The surface this binder covers is a stretch of beta strands and neighboring loops, where leucine, isoleucine and valine side chains lie beside arginine and lysine. It belongs to a secretion system C-terminal sorting domain-containing protein from a candidate division Zixibacteria bacterium.

The target sequence, possibly one domain of that protein: MDSFLNTLNAQTTISYSLPKASLVTIDIYDLLGRKLETLVESNQEAGCYSVVWDAKDRSSGIYLCRIKAGEMSISRKMVLLK

The starting binder, a nanobody: EVQLVESGGGLVRAGGSLRLSCAASLRTPNLRIDIMGWFRQDPGKEREFVAAIDWDRGITSYPDSVKGRFTISKDNARNAVYLQMNNLKPEDTAVYYCAVIVYDRRSRALGYYWGQGTQVTVSS

Every structure and outcome here comes from computational prediction, and none is an experimental measurement. Residues are numbered sequentially along each chain, without an antibody numbering scheme. Swaps are always in the binder, and each variant is built on and compared with the parent, the best design so far.

The first variant, D54->S/R57->I, removes opposite charges from CDR2. The starting design has no reliable placement on the target, so the old residues have no assignable partners. Predicted binding is reduced. The variant cannot be placed either, leaving the decline unexplained.

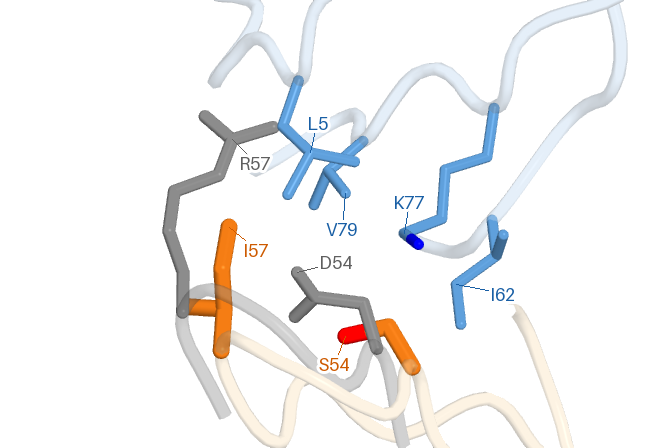
D54->S/R57->I near target I62, K77 and V79, with old side chains gray, new ones orange and target residues blue. Here and below, any dashes link polar atoms that lie close in one sampled model; only those that persist from model to model count as bonds in the text.

D54->T/L110->F neutralizes the same aspartate and enlarges a CDR3 leucine, both without known contacts. It scores below the parent. Its position on the target is too uncertain to suggest why.

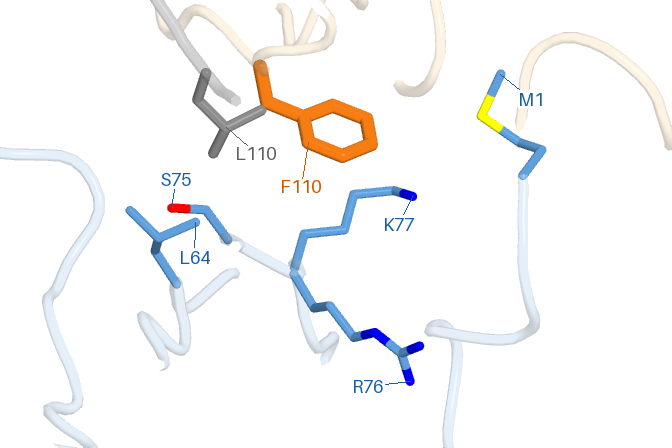
L110->F with target L64, S75, R76 and K77.

I35->Q/D54->Y/S61->T makes a CDR1 position polar and adds bulk in CDR2, again at residues with no established partners. Computed binding goes down, and no dependable contacts emerge to interpret.

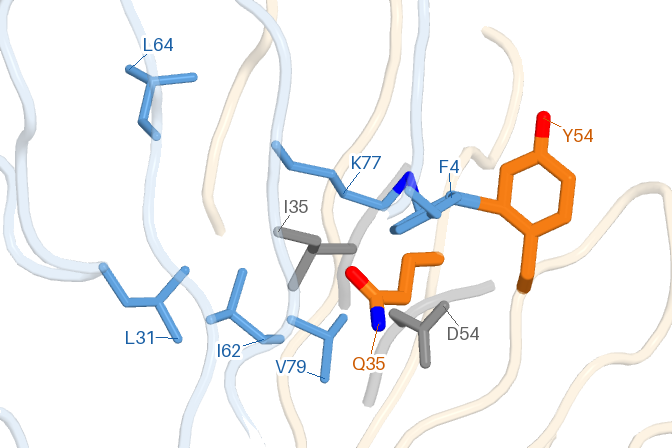
I35->Q/D54->Y with target L31, I62, K77 and V79.

I35->V/S61->G/L110->F trims two side chains and enlarges another in the same unplaced parent. The modelled interaction gets weaker. There is still no settled complex to explain it, and the starting design remains the parent.

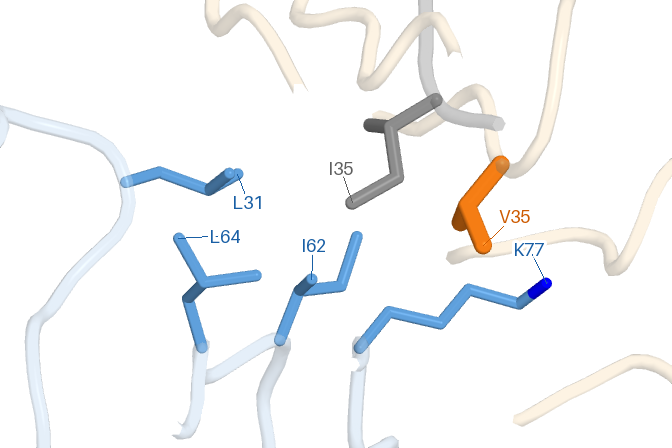
I35->V with target L31, I62, L64 and K77.

Y103->F/A109->D removes a hydroxyl and adds an acid in CDR3, where neither old residue has a defined contact. Predicted binding is greatly improved, and this becomes the parent. The binder now has a definite placement: D109 rests against target I74 and hydrogen-bonds to the backbone of target S75, while F103 grazes target R76. The swaps may help CDR3 settle along that strand, though their contributions cannot be separated.

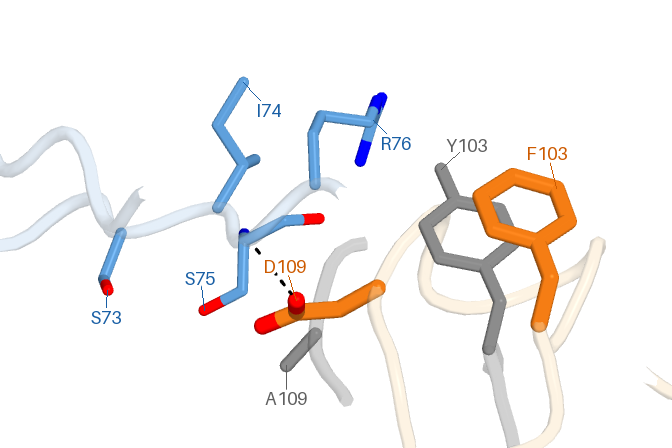
Y103->F/A109->D beside target S73, I74, S75 and R76.

I53->P/D109->N replaces an isoleucine that brushes target I62 and the aspartate lying against target I74 and S75. The modelled interface deteriorates sharply, and the placement becomes uncertain again. Proline lacks a backbone NH and could distort the start of CDR2, but the asparagine may also contribute.

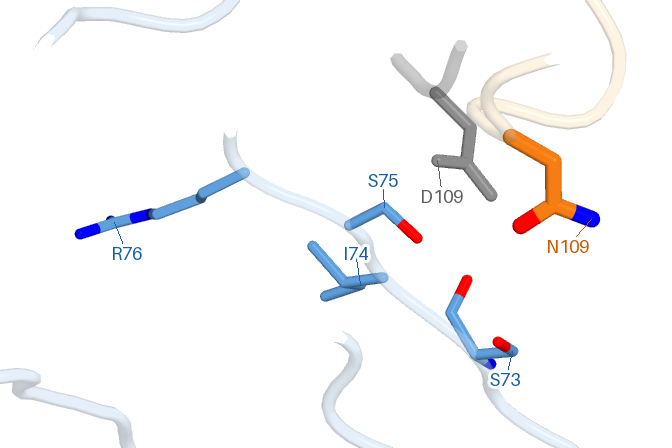
D109->N beside target I74, S75 and R76.

D34->E/L110->Q lengthens an acid that makes a salt bridge and a backbone hydrogen bond with target K77, and replaces the leucine nestled against target S75 and R76. Computed binding falls steeply, with no trustworthy arrangement left. Glutamate may be too long for its site, and glutamine may pack less well than nonpolar leucine.

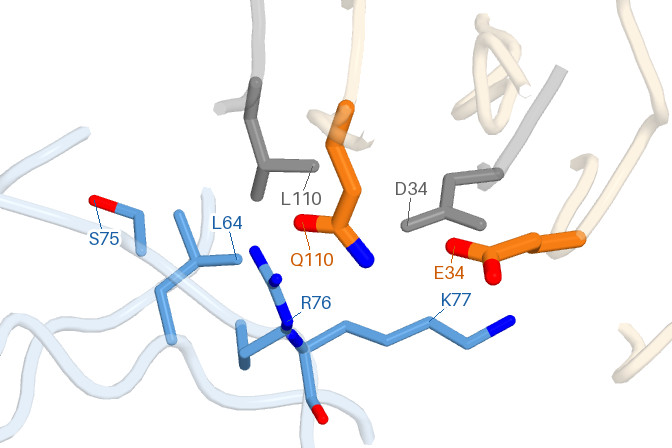
D34->E/L110->Q with target L64, S75, R76 and K77.

R57->W/D109->S/L110->T changes an arginine at the edge of target L81 and the CDR3 pair covering target I74 through R76. It scores far below the parent and cannot be placed reliably. Short, polar threonine may fail to fill leucine's space, although none of these swaps is tested alone.

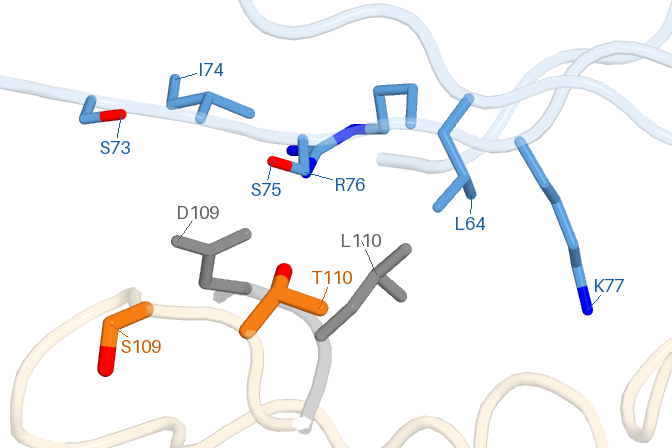
D109->S/L110->T with target L64 and the strand from S73 to K77.

D34->S/V102->A/R108->E alters the aspartate paired with target K77, a valine with no persistent contact, and a CDR3 arginine. That arginine forms a salt bridge with target D2 and a backbone hydrogen bond to target R76, whose positive charge lies close to its own. The modelled interaction gets stronger, and all three swaps are carried forward.

E108 keeps the backbone bond and now forms a salt bridge with target R76. S34 hydrogen-bonds to target K77 through both backbone and side chain, A102 still has no steady partner, and D109 gains a hydrogen bond to target S75. Turning repulsion into attraction at target R76 is a plausible reason for the gain, but that swap is not isolated.

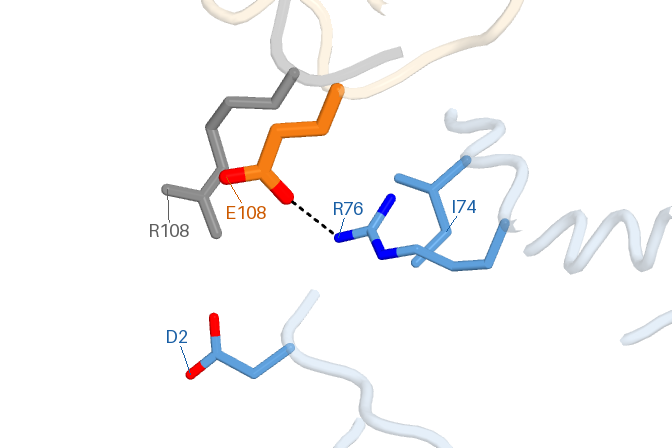
R108->E with target D2, I74 and R76.

In R57->Q/I101->M/D109->G, the old arginine skims target V79 and L81, the isoleucine skims target L31 and L64, and the aspartate engages target I74 and S75. Predicted binding is much reduced. M101 packs more fully and binder D54 meets target I62, but Q57 loses contact, G109 only brushes the strand, and binder L110 slips off target S75. Glycine's flexibility may loosen CDR3 more than the added packing can offset.

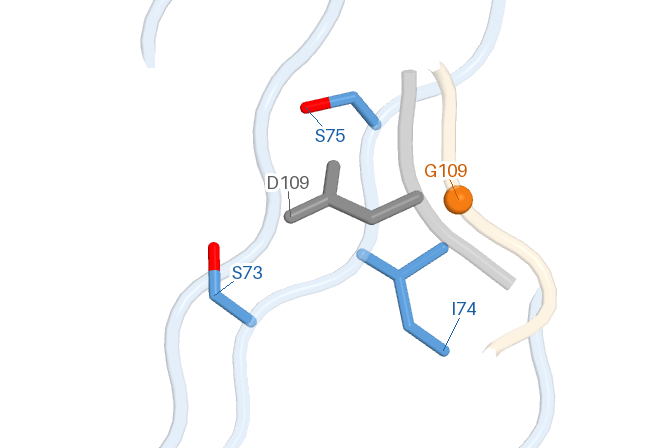
D109->G beside target S73, I74 and S75.

A52->I/F103->K enlarges an alanine in light contact with target L31 and I62, and replaces the ring grazing target R76. The modelled interaction gets far weaker, leaving no credible placement. Isoleucine could crowd a tight spot, while lysine could be repelled by the target arginine.

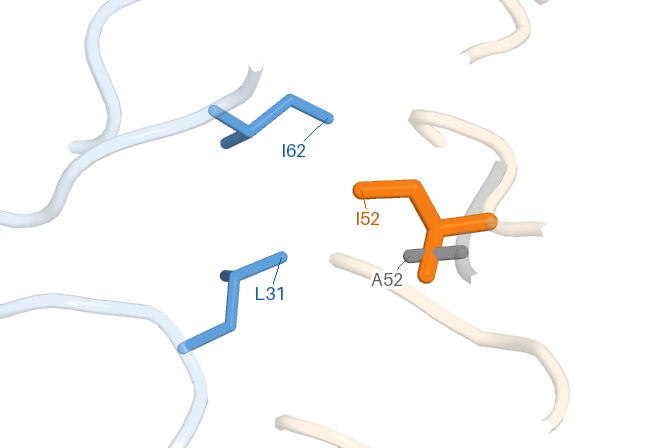
A52->I with target L31 and I62.

S34->Y/F103->D/L110->N changes the serine bonded to target K77, the ring near target R76, and the leucine against target S75 and R76. Computed binding drops heavily. The complex is too uncertain to show new contacts, but tyrosine may be too bulky, and the other swaps strip nonpolar surface from CDR3.

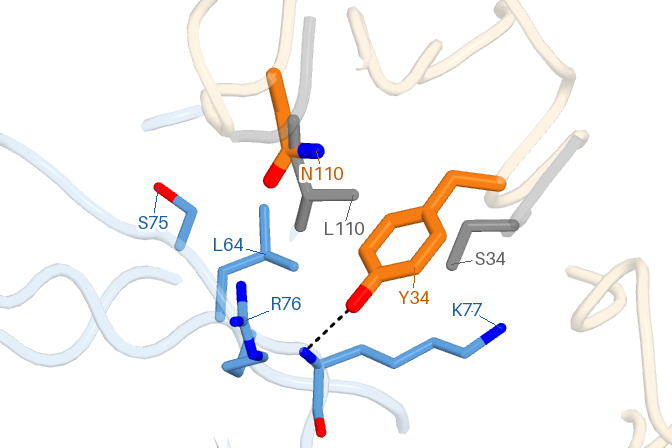
S34->Y/L110->N with target L64, S75, R76 and K77.

L110->I/Y112->W reshapes that leucine and enlarges a CDR3 tyrosine, which lies against target L31 and L64 and hydrogen-bonds to the backbone of the former. The variant scores below the parent. W112 keeps those contacts and adds target L32 and G33, while I110 trades target R76 for L64. Binder I101 gains packing with target L31, and D109 a salt bridge with target R66. However, binder I35, F49 and I59 lose their packing against target I62, L32 and L81, respectively, suggesting that local gains come at the cost of the overall fit.

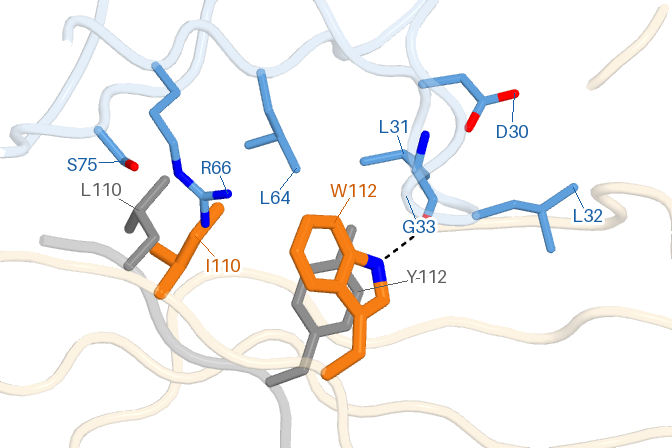
L110->I/Y112->W with target L31, L32, G33, L64, R66 and S75.

I59->Y/S61->L enlarges CDR2 residues, the first resting on target V79 and L81 and the second on target I62. Predicted binding is essentially unchanged, so the parent stays. Y59 keeps the same partners, and L61 shifts to target G61. Elsewhere, new CDR3 packing against target I74 and R76 may be offset by lost contacts with target L32 and the S75 backbone, and by binder D56 approaching the like-charged target D2.

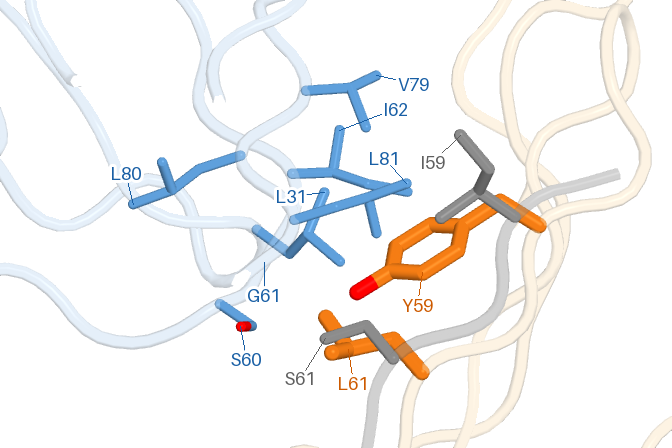
I59->Y/S61->L with target G61, I62, V79 and L81.

W55->Y/Y112->W exchanges aromatics at a CDR2 position just reaching target K77 and the CDR3 position on target L31 and L64. The modelled interface deteriorates. Both new rings keep the old contacts, so these do not explain the loss.

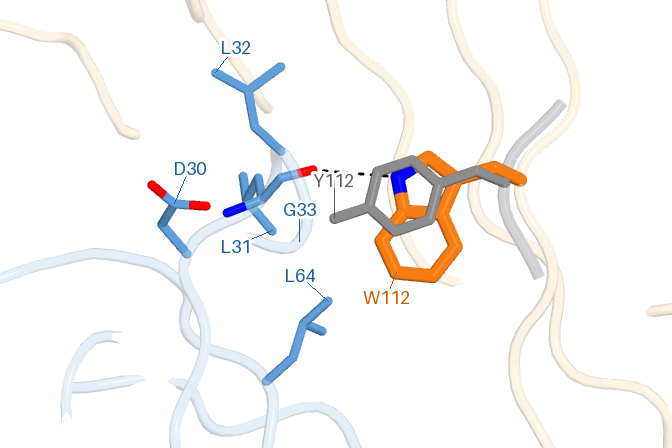
Y112->W with target L64 and the segment from D30 to G33.

S61->N/L110->S replaces the serine on target I62 and the leucine on target S75 and R76. Computed binding goes down sharply, and the binder loses its defined position. As with glutamine, threonine and asparagine, a polar residue at binder position 110 accompanies a large loss, suggesting that nonpolar packing matters there.

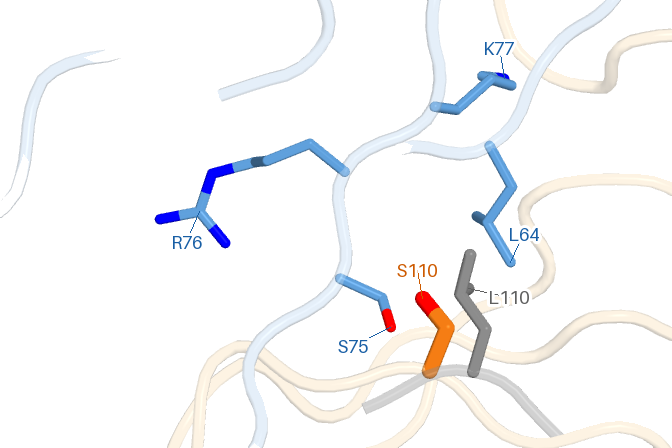
L110->S with target L64, S75, R76 and K77.

I53->Y/Y112->L changes the isoleucine brushing target I62 and the tyrosine engaging target L31 and L64. It scores far below the parent. Neither new residue holds a lasting contact. Leucine lacks tyrosine's reach and hydroxyl, a likely cost, though the added bulk in CDR2 may also matter.

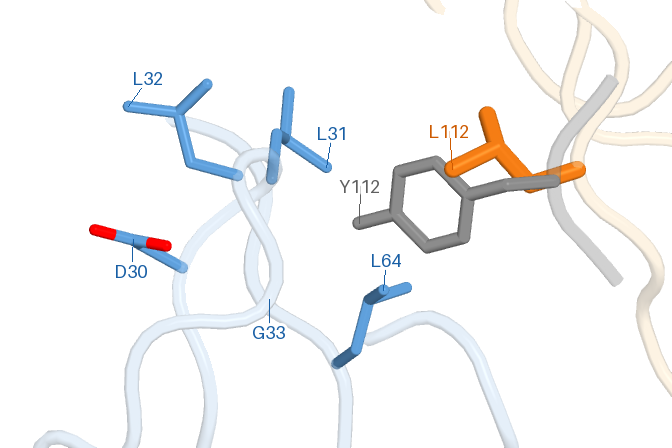
Y112->L with target L31, L32 and L64.

S107->N/D109->S replaces a serine lightly touching target I74 and the aspartate that packs there and hydrogen-bonds to target S75. The modelled interface improves, and both swaps are kept. The new contacts are faint: N107 with target S73 and I74, and S109 with target S75. Their neighbors gain more, as F103 packs against target R76, E108 against target I74, and L110 makes a backbone hydrogen bond to target S75. CDR3 seems to sit more snugly along the strand. Aspartate is thus dispensable here, and the earlier loss with S109 may reflect its companion swaps or its different parent.

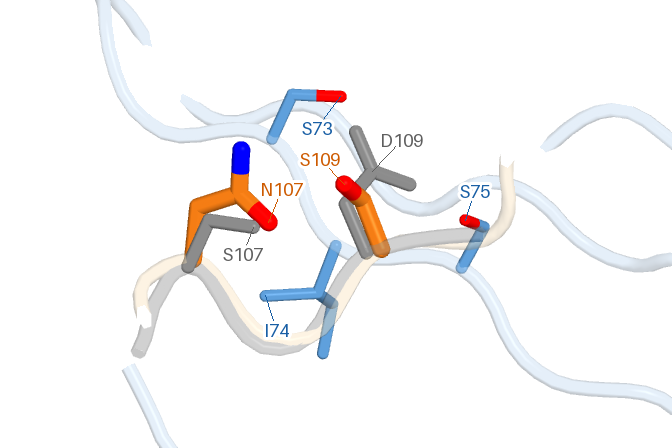
S107->N/D109->S beside target S73, I74 and S75.

The best design overall carries D34->S/V102->A/Y103->F/S107->N/R108->E/A109->S. It has a confidently modelled interface, and its predicted binding is far above that of the start.

Its sequence: EVQLVESGGGLVRAGGSLRLSCAASLRTPNLRISIMGWFRQDPGKEREFVAAIDWDRGITSYPDSVKGRFTISKDNARNAVYLQMNNLKPEDTAVYYCAVIAFDRRNESLGYYWGQGTQVTVSS

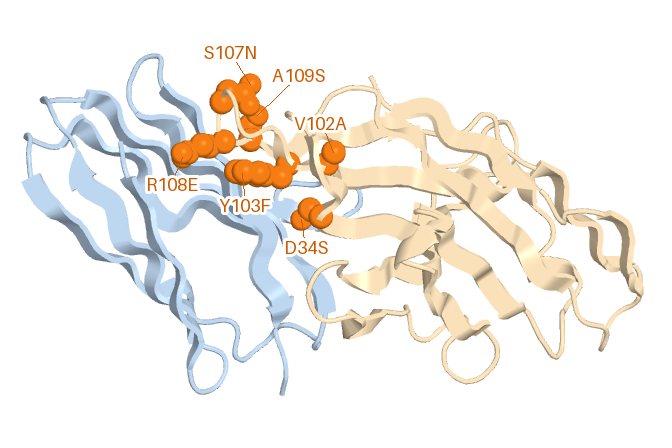
The final complex, with the target pale blue, the binder pale orange and side chains that differ from the start as orange spheres.

Against this target, the predictions favor a CDR3 that lies along the strand from target I74 to K77 and hydrogen-bonds to it through the backbone. Binder E108 complements the charge of target R76, while F103 and L110 supply nonpolar packing. Target K77 is met by a small hydrogen-bonding residue, binder S34, and by salt bridges from binder D54 and D56.

The hydrophobic part of the site is predicted to suit aromatic and aliphatic partners. Binder Y112 covers target L31 and L64 and adds a hydrogen bond, framework F39 and F49 cover target L31 and L32, and framework R47 also leans on target L32. Binder I35 and the small S61 meet target I62, while I59 covers target V79 and L81, where tyrosine also appears tolerated.

Because swaps always come in groups, the cautions are inferences. The predictions most consistently disfavor polar residues at binder position 110. They also argue against replacing Y112 or enlarging residue 34 and, more tentatively, against glycine at 109, charge at 103, bulk at 52, and proline or tyrosine at 53. They favor keeping the strand and the hydrophobic patch engaged together over adding contacts at one spot.